Q: The target is the addiction module toxin RelE from Nitrospirota: MPSSKYRVRLLSIAEQDLEDLLSYVAAENPRAATELLDQIEARLEALQSHPFAGRVPHNPKLTALGYRVLVIDNYLIFYKVKSTVVLIYRILHGARDILHLLSE

The starting minibinder is: SKKEEILLKLAEKGYEISPEELEKISEELKEEAEALMKEEDNEEESKTERFIKVARAILEYVEKEYGGEGKFKPEENKKLFKKFLKELL

A model of the two together, with the target as the first chain:
């Protein structure tokens, strides 16, 4: 019934994370960087209606701080929900070397 | 999923960012987080929305002008993306 619409906001450090990720991917393939940005934006937009869609971390100190983690393919978004705002703290590439081994 | 569980477990063990760093960031960025919580809703476009829109436009430009075979140079494209993002924001 309530039309919950949370505002999604990147902290400056998360903006830098996204800039670094996009520049890294675009260096080899600009289309792939656009596709990555599309995926990230779509998941951030979904948080406007489903702010608690991310996983609760196993580490109790992180949970107590209010962190949640959204996983997108090989990327991790660390965020918190505060009042009606979703605050994006970090956007990181997951453990790249280990993931390629698991993908075989 | 299994992949997601493995990624989360690895991240929490510090492969990309340590839990201690996430604790530190939570405190260090407290004032920025509070400022973002207080931003007015009356603007048509948030700073976050503008950042994403501008980044997308730059990627489309880079693809159009420098994405052809033999044209794309990793370090130059990286510098161009960062430069335009800084200039347009």
């Amino acid at each position: 019934m309530p039309s919950s619409k949370y505002r999604v906001r990147l902290l400056s450090i998360a903006e830098q994370d996204l800039e670094d990720l996009l520049s890294y991917v675009a260096a080899e393939n600009p289309r792939a960087a656009t596709e990555l940005l599309d995926q990230i934006e779509a998941r951030l937009e979904a948080l406007q209606s489903h702010p608690f869609a991310g996983r609760v971390p196993h580490n109790p100190k992180l949970t107590a701080l209010g962190y949640r983690v959204l996983v997108i393919d090989n990327y991790l978004i660390f965020y918190k929900v505060k009042s009606t705002v979703v605050l994006i703290y970090r956007i990181l590439h997951g453990a790249r070397d280990i993931l390629h081994l698991l993908s075989e | 999923s299994k992949k997601e569980e493995i990624l989360l477990k690895l991240a929490e063990k510090g492969y990309e960012i340590s839990p201690e760093e996430l604790e530190k960031i939570s405190e260090e960025l407290k004032e920025e987080a509070e400022a973002l919580m207080k931003e007015e809703d009356n603007e048509e476009e948030s700073k976050t929305e503008r950042f994403i829109k501008v980044a997308r436009a730059i990627l489309e430009y880079v693809e159009k002008e420098y994405g052809g075979e033999g044209k794309f140079k990793p370090e130059e494209n990286k510098k161009l993306f960062k430069k335009f993002l800084k200039e347009l924001l």

All structures and binding outcomes here are computed predictions, not measurements.

If I25A and F81D go into the binder, is the complex more or less stable?

A: Less stable, by prediction. Binder I25 rests against target I13 and R90, which alanine no longer holds. Binder F81 covers target E19, L22 and S23, whereas aspartate only grazes A27. Either loss of hydrophobic bulk could be responsible. The starting design remains the incumbent.

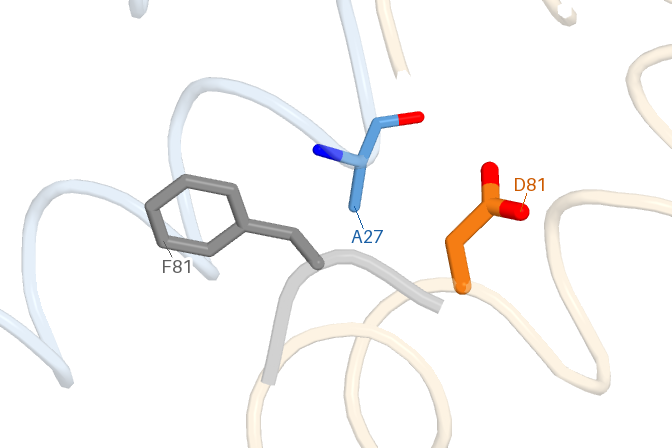
F81D near target A27, with the old binder overlaid on the new pose, the old side chain gray, the new orange and the target blue. In every panel, a dashed line is a polar contact in that particular model; a bond that most other predictions lack is treated as absent in the text.

Q: Would the E12Q, E39V mutant bind less well than the incumbent?

A: Yes, it is predicted to bind far less well. Binder Q12 keeps a hydrogen bond to the backbone of target H58 but loses the one to N59. Binder V39 retains its backbone bond to target R7 but cannot form glutamate's salt bridge with R9. The two costs cannot be separated.

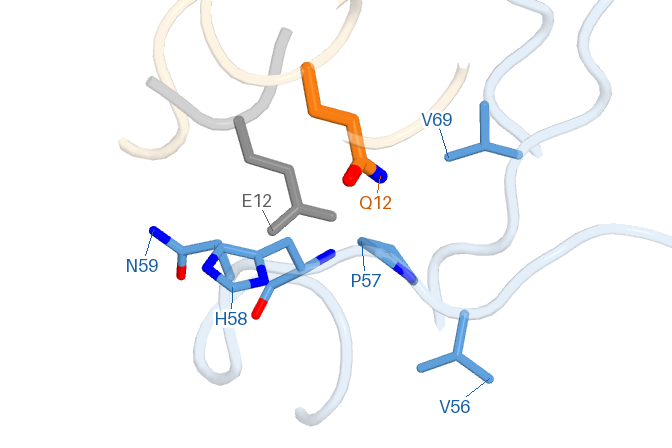
E12Q beside target P57, H58 and N59.

Q: Does the E16V mutant lose affinity for the target?

A: No, it gains predicted affinity. In a binder loop, E16 touches only target G94, while valine also reaches L76 and L92. A nonpolar side chain probably suits these leucines better than a carboxylate does. This mutant becomes the incumbent.

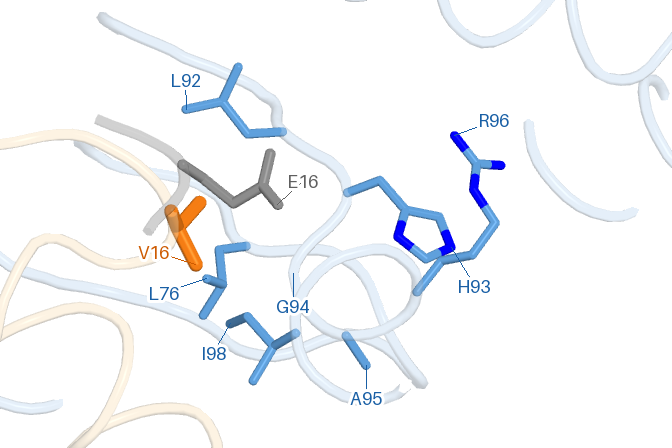
E16V among target L76, L92 and G94.

Q: How does predicted affinity change with E32S and F81M?

A: It falls sharply. Binder E32, in helix 2, lies against target L11 and hydrogen-bonds to both the backbone and side chain of S12; serine seems too short to do either. Binder M81 keeps target S23 but lets go of E19 and L22. Neither substitution is kept.

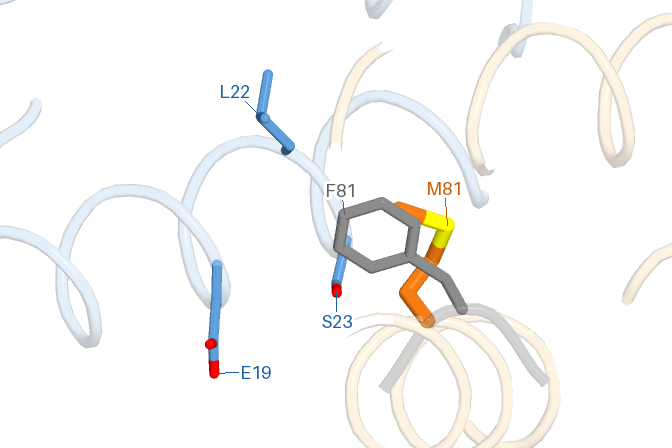
F81M with target E19, L22 and S23.

Q: Tighter or looser binding after E40L and R56V?

A: Far looser in the prediction, and the mutant cannot be placed reliably on the target. In the incumbent, loop residue E40 only brushes target R7, while R56 in helix 3 forms salt bridges with target D38 and E41. Losing those bridges is a plausible cause, though the pair does not isolate it.

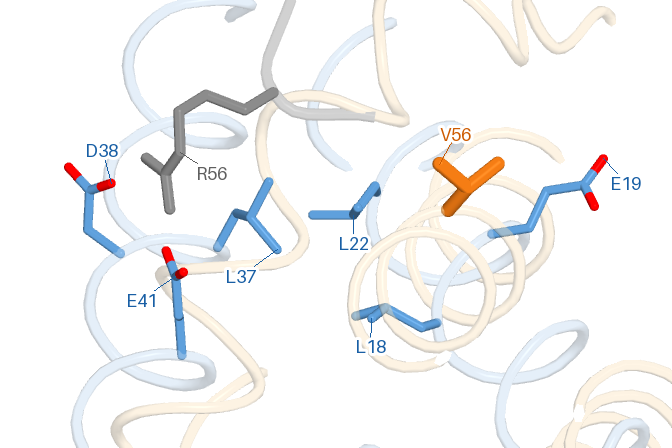
R56V laid onto the earlier pose, near target L37, D38 and E41.

Q: With I17E and F51Q, would the complex be more or less stable?

A: Much less stable, as modelled, again with no trustworthy pose. The incumbent's I17 nestles against target F78, R90 and L92, and its F51 against target E15 and L18. Both substitutions put polar groups where nonpolar ones sit, which probably makes burial costly.

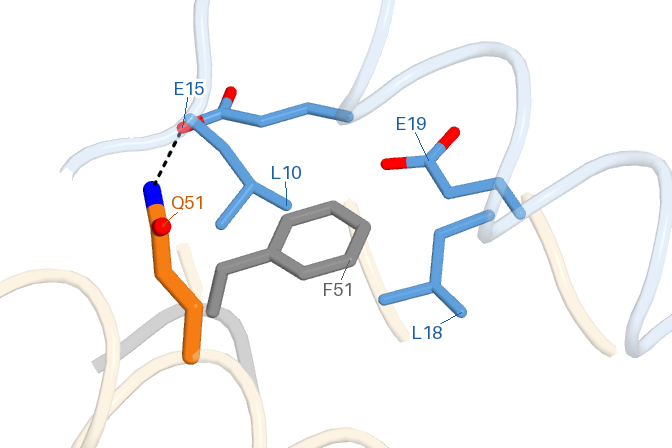
F51Q with target L10, E15, L18 and E19.

Q: Would S46Q with F51Y bind less well than the incumbent?

A: Yes, predicted binding is weaker. Binder Q46 adds a hydrogen bond to target R9, and binder Y51 bonds to the backbone of target E15 and E19. Elsewhere, binder E12 loses a hydrogen bond to target H58, and binder R56 leaves target L37. New hydrogen bonds may not repay the cost of shedding water.

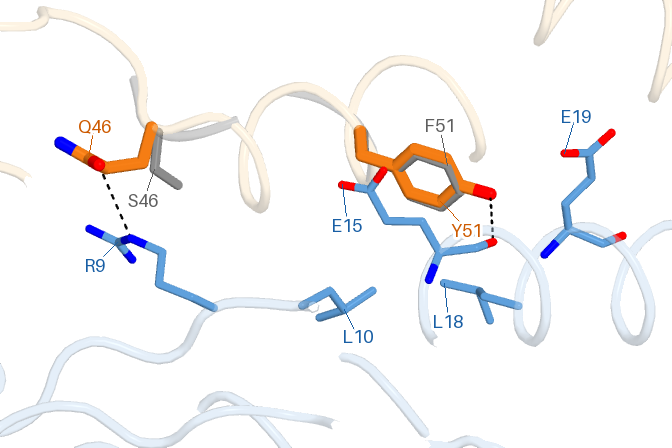
F51Y and S46Q near target R9, E15, L18 and E19.

Q: Does I52L cost any affinity?

A: No, predicted affinity is preserved. Either isomer leans on target E41 from binder helix 3, and binder F51 picks up target L10. Their similar size and chemistry probably explain the tie, which leaves the incumbent in place.

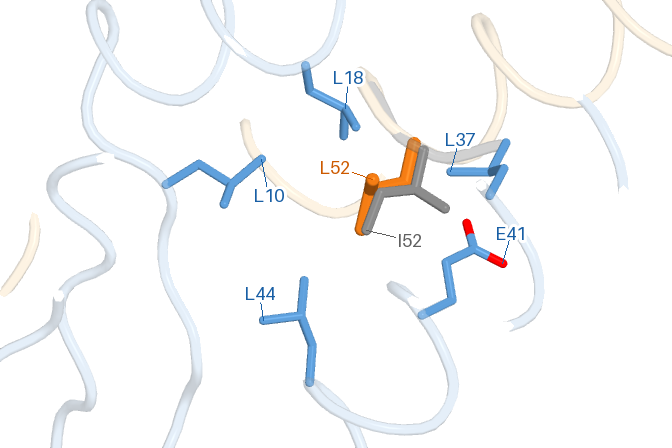
I52L amid target L10, L37 and E41.

Q: Describe the change in predicted affinity from K3M and F72I.

A: It holds steady. Binder K3 skims target D73 and N74, whereas methionine settles against I98. Binder F72 spans target A27 through P30, but isoleucine scarcely reaches A27. Gains and losses may cancel, and the incumbent stays.

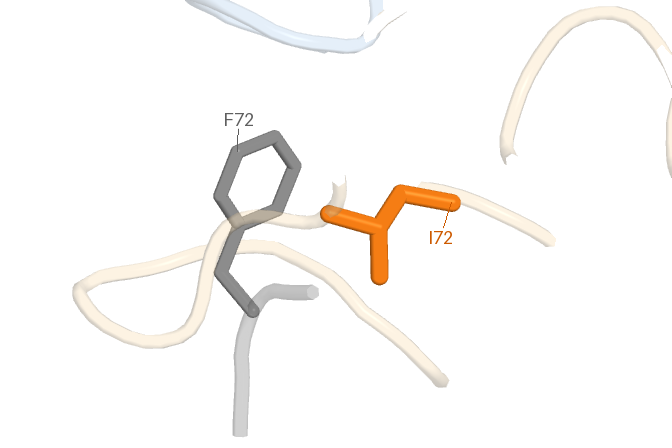
F72I, with the old binder overlaid on the new pose.

Q: Is binding tighter or looser with K47R and F72L?

A: Tighter, by prediction, and both are carried forward. Binder R47 keeps lysine's salt bridge to target E15, while binder L72 gives up most of the ring's contacts. In binder helix 4, P74 gains target Y24 and N77 bonds to the backbone of target S23, although K82 loses target D20 and S23. That helix may sit better, but the contacts give no clear explanation.

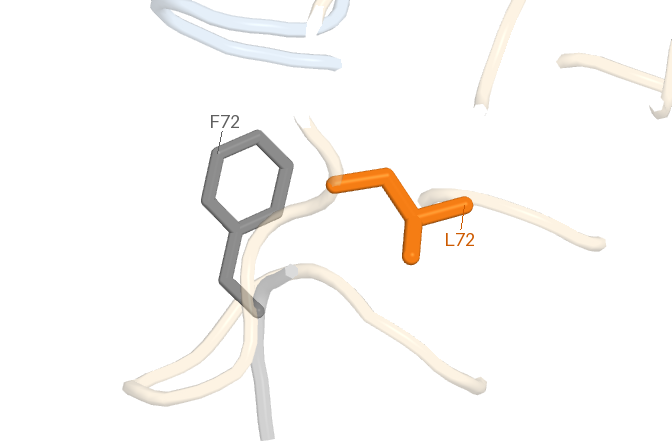
F72L, with the old binder superimposed on the new pose.

Q: If R56L goes in, is the complex more or less stable?

A: Far less stable in the prediction, with no dependable pose. Leucine cannot replace arginine's salt bridges to target D38 and E41. This substitution comes alone, so it suggests that the acidic patch needs a positive partner.

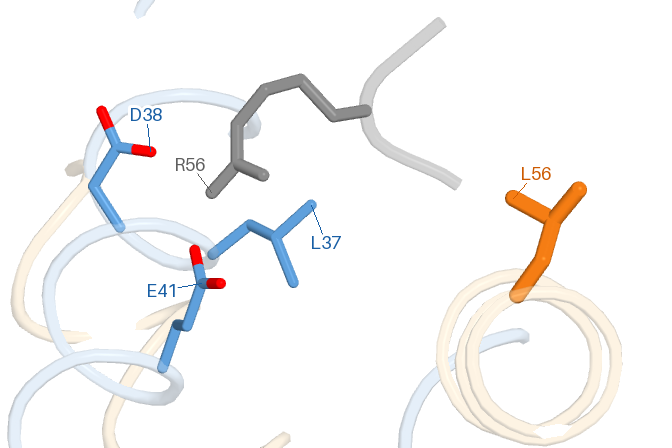
R56L laid onto the earlier pose, beside target L37, D38 and E41.

Q: Would the F81G mutant bind less well than the incumbent?

A: Yes, it is expected to bind less well. Glycine abandons the ring's contacts with target E19 and L22, and nearby binder P74 and N77 lose target Y24 and S23. The ring probably helps seat helix 4, which glycine may also make more flexible.

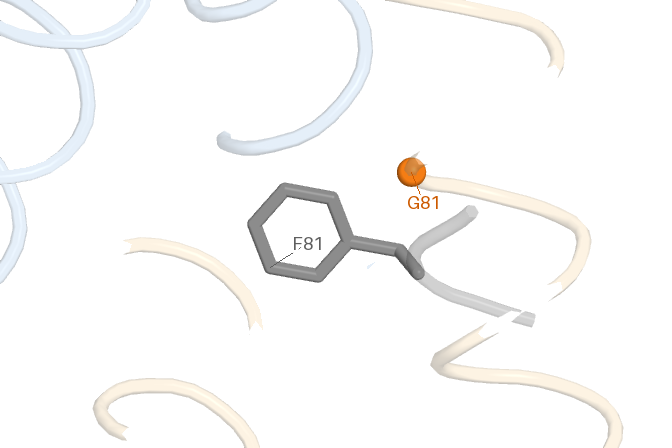
F81G, with the old binder laid over the new pose.

Q: Does the L29N, I52L mutant lose affinity?

A: Yes, predicted affinity is lost. Binder N29 keeps target L11 but loses I13, and binder L52 keeps target E41 but loses L37. Each sheds a hydrophobic contact. I52L alone is neutral in an earlier incumbent, so the cost may lie with L29N or with the combination.

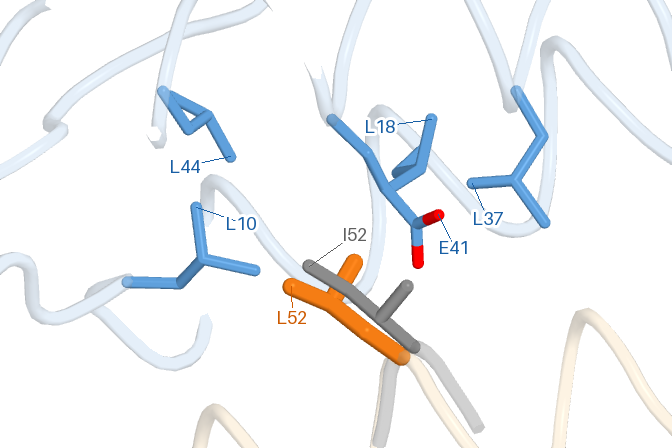
I52L with target L18, L37 and E41.

Q: What happens to predicted affinity with L29N and I58F?

A: It rises, and this mutant becomes the incumbent. Binder N29 again holds only target L11, and position 58 in helix 3 makes no lasting target contact before or after, so the contacts do not readily explain the gain. Comparison with the previous mutant hints that F58 helps, perhaps through packing within the binder, but the two also differ at position 52.

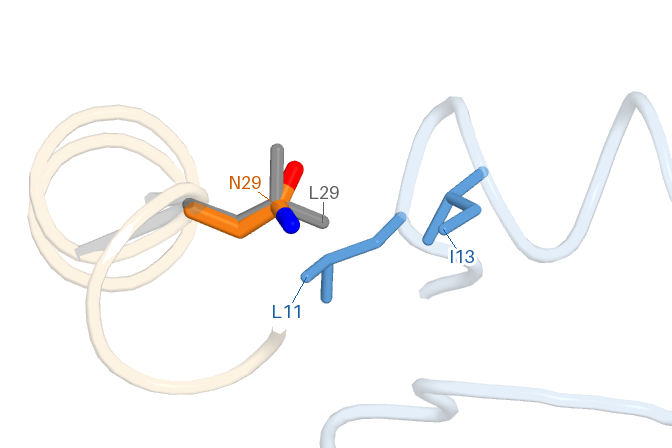
L29N beside target L11 and I13.

Q: Would A11D and R56D make the complex more or less stable?

A: Much less stable, as computed. Binder D56 loses target L37 and the bridges to D38 and E41, only just reaching T34; those acids probably repel it. In helix 1, binder A11 touches target L76, and aspartate brings a charge against both L76 and F78. Either could hurt.

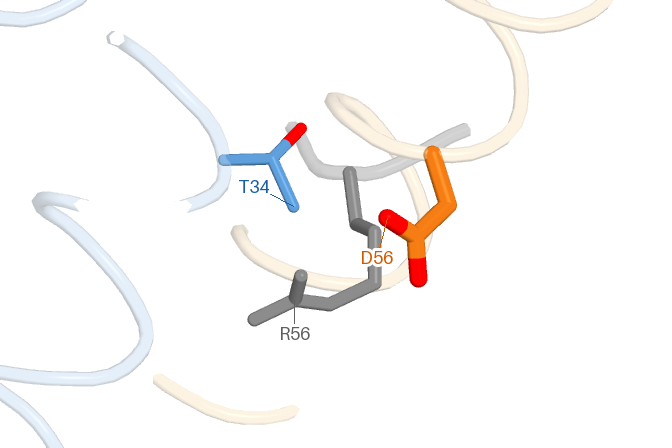
R56D near target T34, with the old binder overlaid on the new pose.

Q: Would E23Q with R47K bind less well than the incumbent?

A: No, about as well, by prediction. Binder Q23 stays on target L65 but loses the salt bridge to K61, suggesting that this bridge matters little. Either basic residue at binder position 47 pairs with target E15. The incumbent is unchanged.

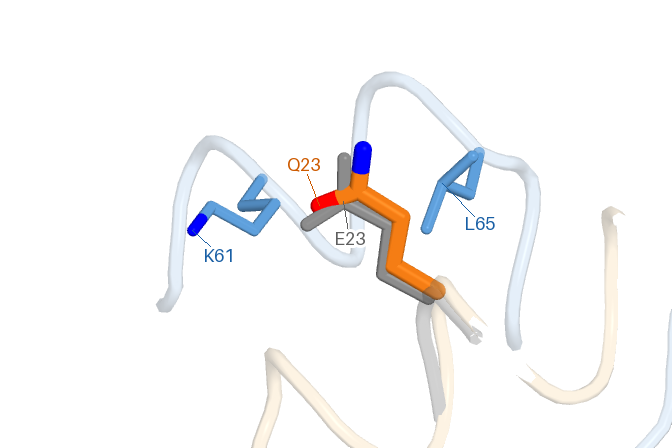
E23Q with target K61 and L65.

Q: Does the L59K mutant lose affinity?

A: Yes, the predicted loss is large. From helix 3, binder L59 fills a nonpolar patch formed by target L22, A33 and L37. Lysine instead hydrogen-bonds to target T34, probably to avoid burying its charge, and leaves all three contacts unmade.

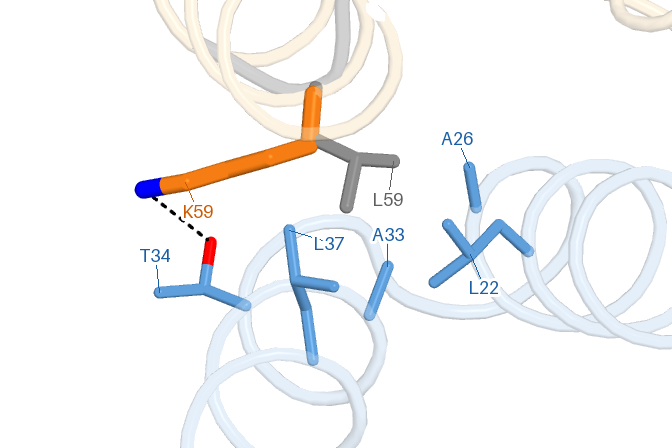
L59K among target L22, A33, T34 and L37.

Q: Which design ranks highest overall?

A: The one carrying E16V, L29N, K47R, I58F and F72L, predicted to bind far better than the start: SKKEEILLKLAEKGYVISPEELEKISEENKEEAEALMKEEDNEEESRTERFIKVARAFLEYVEKEYGGEGKLKPEENKKLFKKFLKELL

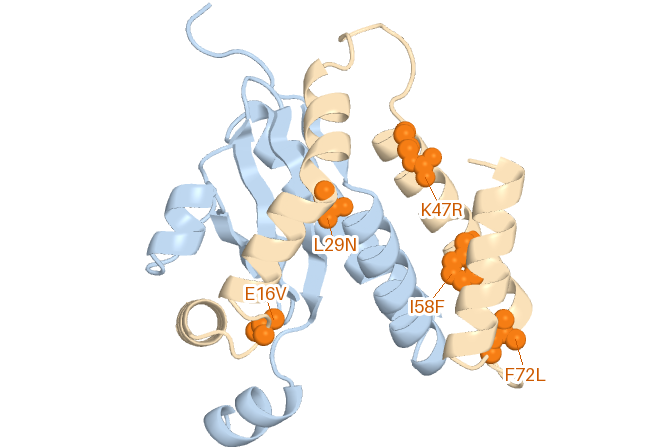
The final complex, with the target pale blue, the binder pale orange and side chains that differ from the start as orange spheres.

Q: What does this target want from a binder?

A: The clearest evidence comes from single substitutions. The predictions favor arginine at binder position 56 facing target D38 and E41, leucine at 59 against target L22, A33 and L37, valine at 16 beside target L76 and L92, and phenylalanine at 81 over target E19 and L22.

Paired substitutions suggest, less firmly, keeping the binder's nonpolar I17, I25 and F51, along with E12, E32 and E39 for their hydrogen bonds or salt bridges. Binder positions 3, 23 and 72 appear more tolerant, and 47 takes lysine or arginine.

The predictions disfavor placing charges on the target's nonpolar patches, shrinking the side chains that cover those patches, and removing or reversing the positive charge at binder position 56.